The target is the probable mitochondrial tetraacyldisaccharide 4'-kinase (LPXK) of Arabidopsis thaliana: IASSLYGVALQIRRSLYRYSLLQKHRLPVPVISVGNLSWGGNGKTPMVEYISQFLVDSGLTPLILTRGYAGGDEVKMLERHLRGGPVKIGVGANRAATAALFLDKYGCVDSSSLRSFFDLHERAQVWTISEKIGCIILDDGMQHWSLSRDLEIVMLNGLNPWGNGHLMPHGPLREPLLALERADVAVVHHVDLITKQSLRDIENMIQGFKKSIPIFYSKMVPKYLFDVKNARSHVALEALRCASVLCVSAIGSADAFVKSIEMTGAHYVDRLDFSDHHLFEAEDVETMSRRAKGLEHKSNCKPIIVVTEKDYDRDPEILKCLDSYTVLVLCSELQITPILETDVDSFNYTLMKALAAKFYVSS

The starting binder is a 124-residue nanobody: QVQLVESGGGVVQPGRSLRLSCAASGFTFSFWAMAWYRQAPGKQRELVAFISTGGDWTNYADSVKGRFTISRDNSKNTMYLQMNSLKPEDTAVYYCARVDIWETSGKWRFFDYWGQGTQVTVSS

Residues are numbered sequentially along each chain, not by an antibody scheme. The target site includes a strand (K88 to V91), neighboring loops and two helical stretches (G72 to E79 and A97 to Y106). The binder's CDR3 loop meets the strand and the second stretch, while CDR2 lies against the first. All complexes here are modelled, and all outcomes are predictions rather than measurements.

With the starting binder as the parent sequence, what follows from G to M at position 54 and W to N at position 108?

Result: The predicted effect is neutral, and the parent sequence stays. M54 adds contact with target A70, while N108 trades tryptophan's packing against target F102 and K105 for a hydrogen bond to Y106. Gains and losses may cancel.

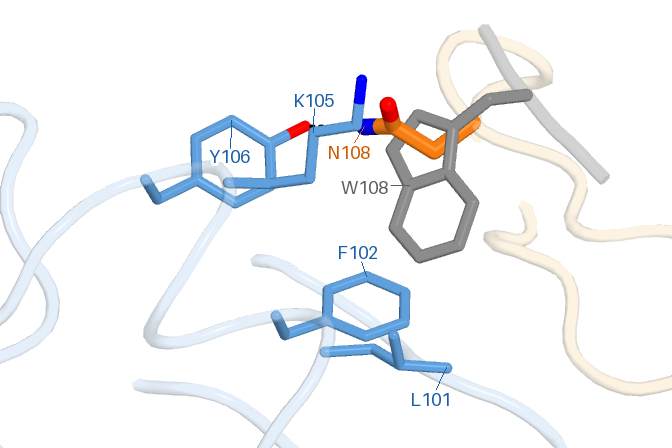
W to N at position 108, with the old side chain gray, the new one orange, and target L101, F102, K105 and Y106 blue. Dashes in these pictures mark polar contacts in a single prediction; some don't hold up in repeat predictions, and the text doesn't count them.

What about I to Q at position 101 with W to F at position 108?

Result: This design scores level with the parent sequence and is set aside. Q101 keeps target T98 and L101 but loses A97, while F108 adds target L101 to tryptophan's contacts. The binder shifts, its D56 and D112 forming salt bridges with target K76 and R18, for no net benefit.

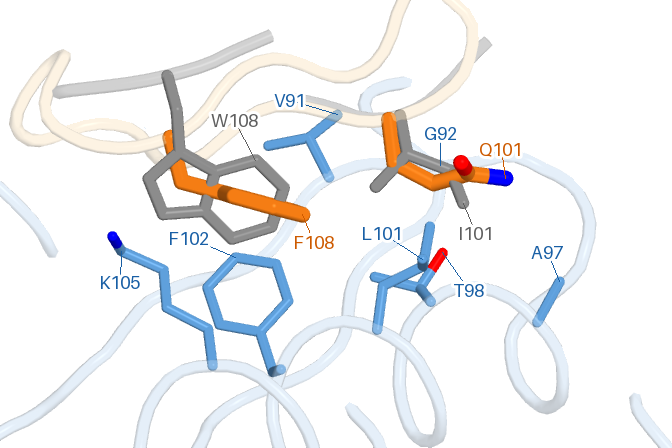
I to Q at position 101 and W to F at position 108, near target A97, T98, L101, F102 and K105.

How does W to E at position 108 fare alone?

Result: It is predicted to be harmless but is not kept. Glutamate gives up target F102 and forms a salt bridge with K105. The binder also moves, gaining hydrogen bonds to target D73 but bringing its own D56 near that like charge, which may offset the gains.

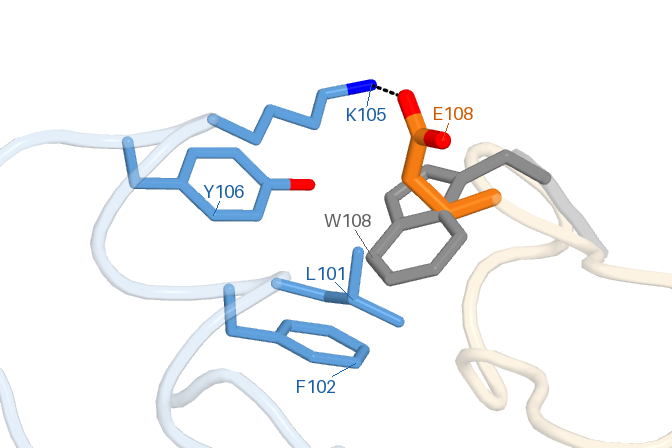
W to E at position 108, beside target L101, F102, K105 and Y106.

What happens with T to S at position 53 and W to Y at position 108?

Result: The modelled interface improves, and this design becomes the parent sequence. S53 preserves the hydrogen bond to the backbone of target G68. Y108 rests against target L101 as well as F102 and K105, and binder I101 now reaches F102. The smaller ring may fit the helix better, though either mutation could be responsible.

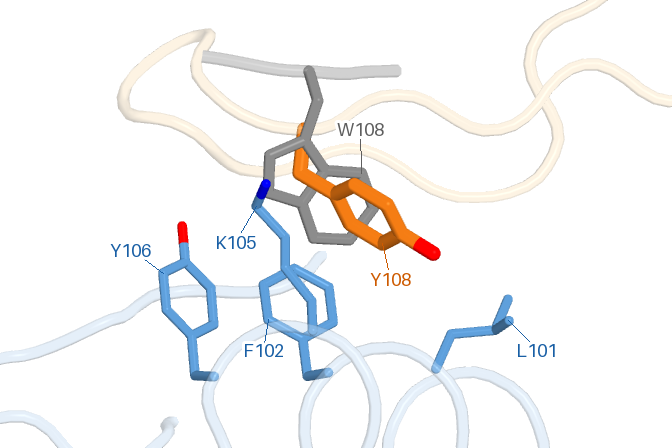
W to Y at position 108, with target L101, F102, K105 and Y106.

Where do S to I at position 30 and F to L at position 110 lead?

Result: Predicted binding is about the same, so neither is retained. Position 30 loses a faint contact with target A70, and L110 only grazes target L101, where phenylalanine packs. Binder I101 also loses target A97 and F102, apparently at little cost.

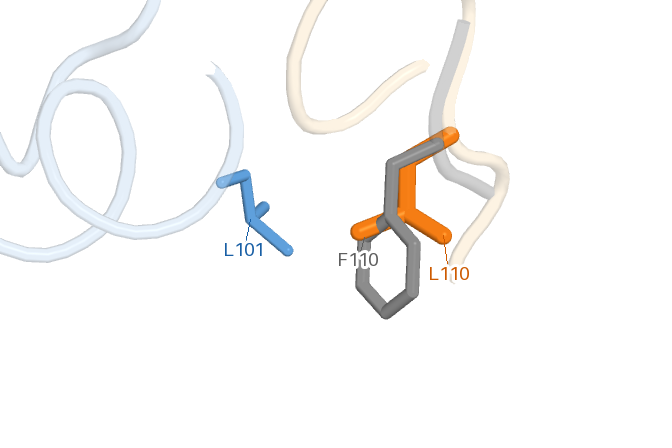
F to L at position 110, next to target L101.

And F to I at position 110 by itself?

Result: The effect is predicted to be neutral, leaving the parent sequence in place. Contact with target L101 thins and binder I101 loses target A97. Meanwhile binder S53 and Y108 gain hydrogen bonds to the target backbone, and E103 reaches target K88. The ring at 110 seems dispensable.

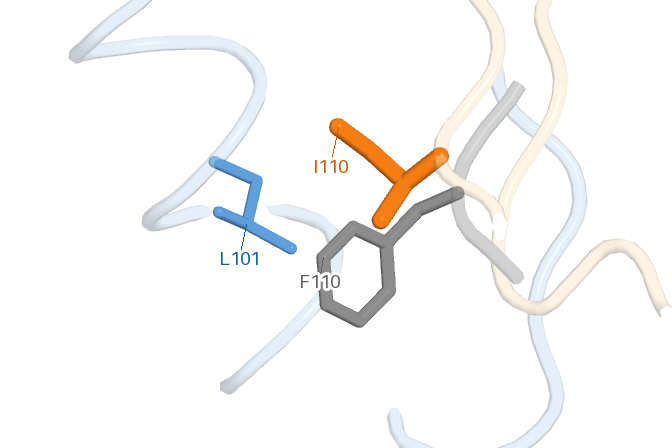
F to I at position 110, beside target L101.

What comes of D to K at position 100 with F to V at position 110?

Result: The design scores above the parent sequence and replaces it. Whereas D100 only brushes target V91 and G92, K100 lies against target L101, which the small V110 scarcely reaches. Binder Y108 gains a hydrogen bond to that leucine's backbone, and I101 loses target A97. Lysine's long hydrocarbon stem may take over the ring's packing, but this mutation is not tested alone.

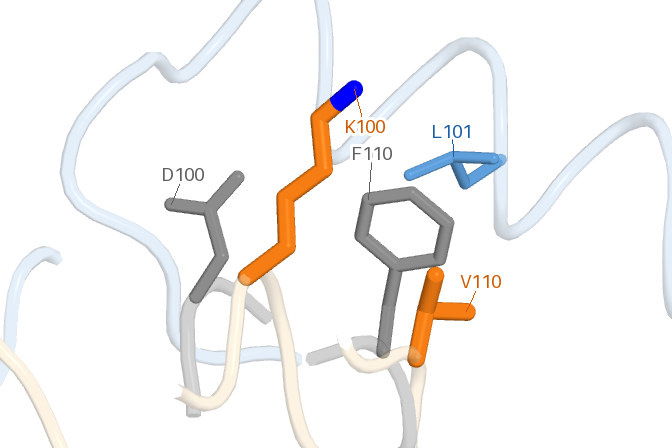
D to K at position 100 and F to V at position 110, around target L101.

How do D to S at position 56 and I to T at position 101 compare?

Result: The pair is predicted to be harmless and is not carried forward. S56 keeps the backbone hydrogen bond to target K76 but exchanges packing there for a bond to the backbone of G71. T101 hydrogen-bonds to target T98 and loses L101. Polar contacts may compensate for lost packing.

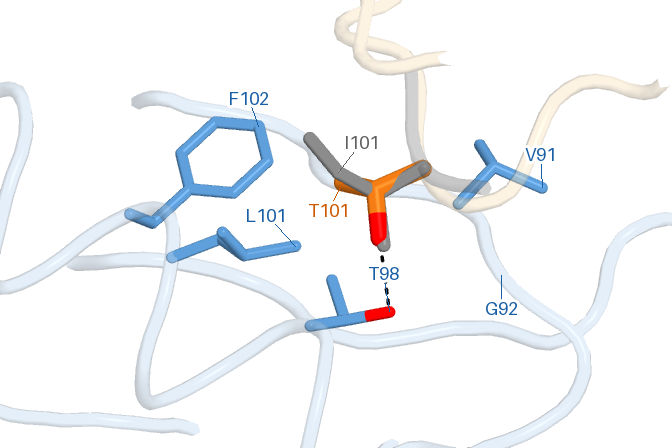
I to T at position 101, near target V91, G92, T98, L101 and F102.

What is the effect of W to Y at position 32 and I to V at position 101?

Result: Together they are predicted to improve binding, and both enter the parent sequence. Y32 settles against target A93, whereas tryptophan has no lasting contact. V101 retains isoleucine's partners, target T98, L101 and F102. The added loop contact is a plausible cause, although valine may contribute.

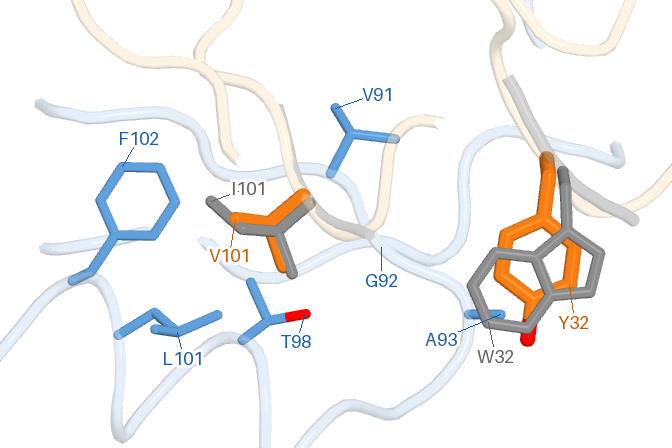
W to Y at position 32 and I to V at position 101, with target A93, T98, L101 and F102.

What does T to N at position 104 do?

Result: The modelled interface deteriorates sharply, and the mutation is dropped. T104 packs against target E79 and I89 and pairs backbone to backbone with I89. With asparagine, the binder cannot be placed reliably. Threonine's branched side chain favors an extended backbone, which may support that pairing.

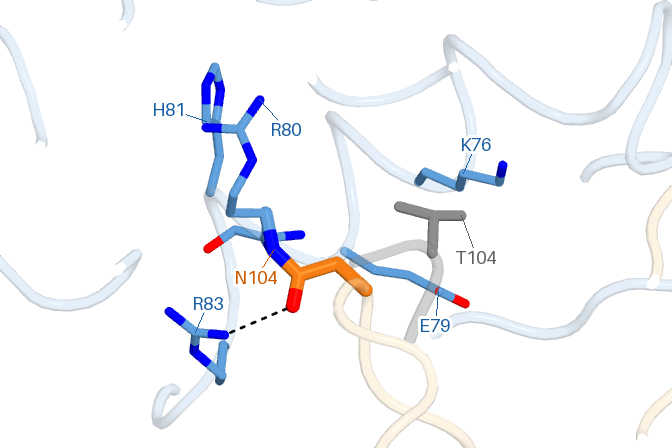
T to N at position 104, with the parent overlaid on the new pose near target K76, E79, R80, H81 and R83.

How about Y to I at position 32?

Result: The design scores about level, and Y32 stays. Contact with target A93 disappears, as does that between binder V110 and target L101. Touching A93 therefore seems insufficient to explain the earlier gain.

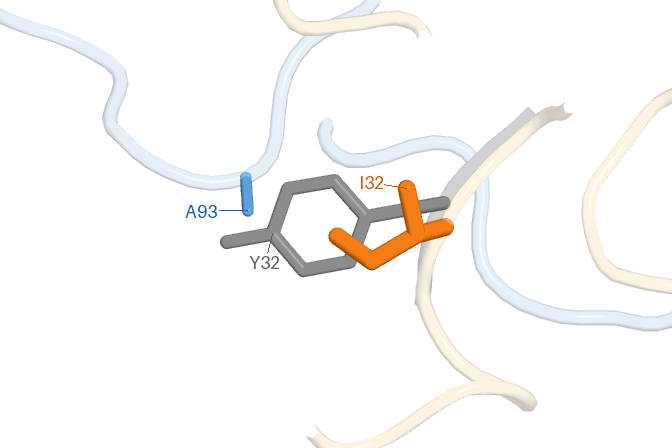
Y to I at position 32, near target A93.

What follows from W to M at position 102?

Result: The predicted effect is strongly negative, so W102 remains. Tryptophan lies against target V91 and shares a backbone hydrogen bond with it, while the methionine design has no dependable modelled position. The broad, rigid ring may brace this pairing in a way a flexible chain cannot.

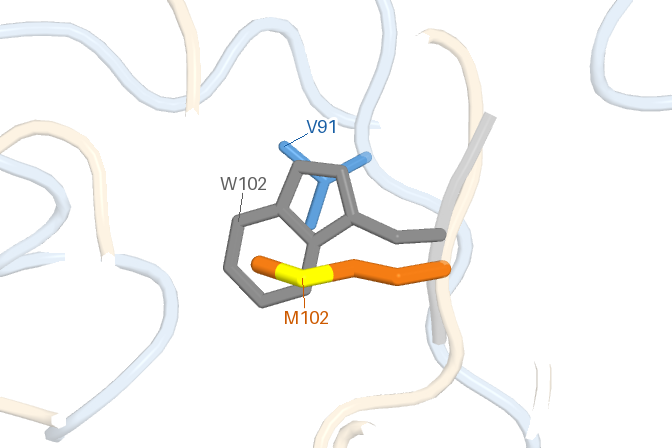
W to M at position 102, beside target V91.

What if Y to W at position 108 restores the starting residue?

Result: Predicted binding hardly changes, and Y108 is kept. Tryptophan covers the same target L101, F102 and K105, without the hydrogen bond to L101's backbone, and binder V110 loses its contact. Tyrosine thus appears unnecessary in this setting.

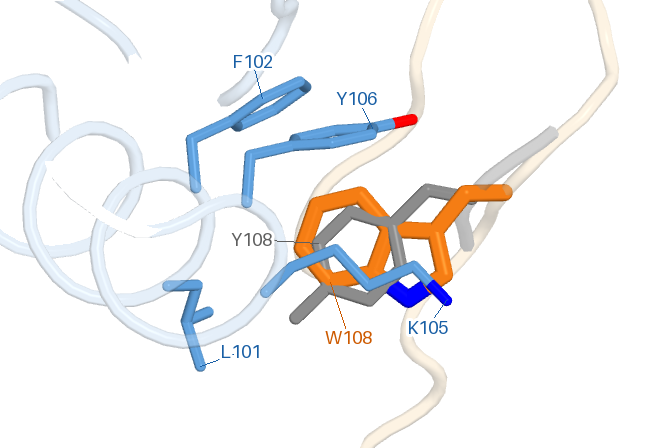
Y to W at position 108, alongside target L101, F102, K105 and Y106.

How does the binder respond to D to Q at position 56 and E to Q at position 103?

Result: This design scores far below the parent sequence and is discarded. In the parent, D56 contacts target K76, while E103 packs against target F102 and Y106 and hydrogen-bonds to Y106. The new complex is too uncertain to assign contacts. Removing two negative charges near a lysine-bearing surface may matter, but neither mutation can be blamed alone.

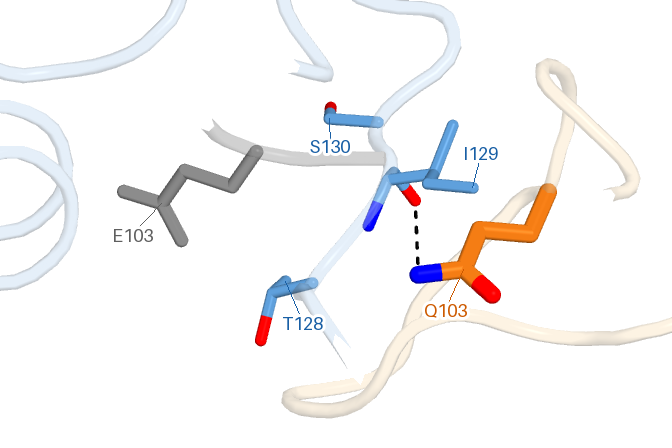
E to Q at position 103, with the parent overlaid on the new pose near target T128, I129 and S130.

The best design carries Y32, S53, K100, V101, Y108 and V110, has a confidently modelled interface, and scores far above the start: QVQLVESGGGVVQPGRSLRLSCAASGFTFSFYAMAWYRQAPGKQRELVAFISSGGDWTNYADSVKGRFTISRDNSKNTMYLQMNSLKPEDTAVYYCARVKVWETSGKYRVFDYWGQGTQVTVSS

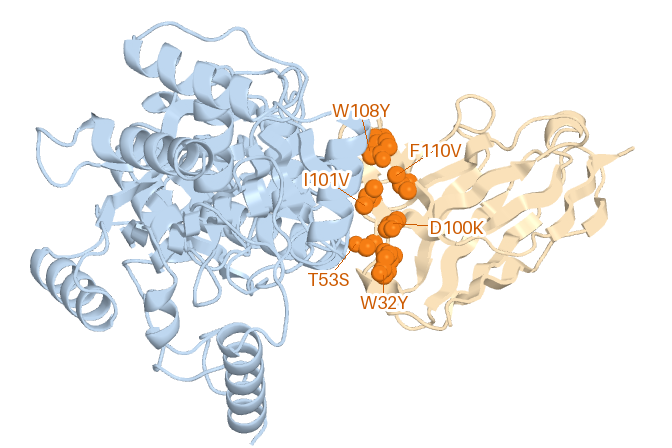
The final complex, with the target pale blue, the binder pale orange, and side chains that differ from the start as orange spheres.

The predictions favor a binder whose CDR3 pairs with the target strand at I89 and V91, using a large aromatic at 102 and threonine at 104. Against the target helix, they favor a compact hydrophobic residue at 101, lysine at 100 together with valine at 110, and glutamate at 103 facing target Y106. Binder D56 and W57 cover target K76, although W57 is never varied.

Binder positions 32, 108 and 110 are more forgiving: tyrosine suits 108, but other aromatic and even polar residues are tolerated. The mutations to avoid, on these predictions, are methionine at 102, asparagine at 104, and glutamine at 56 and 103 together.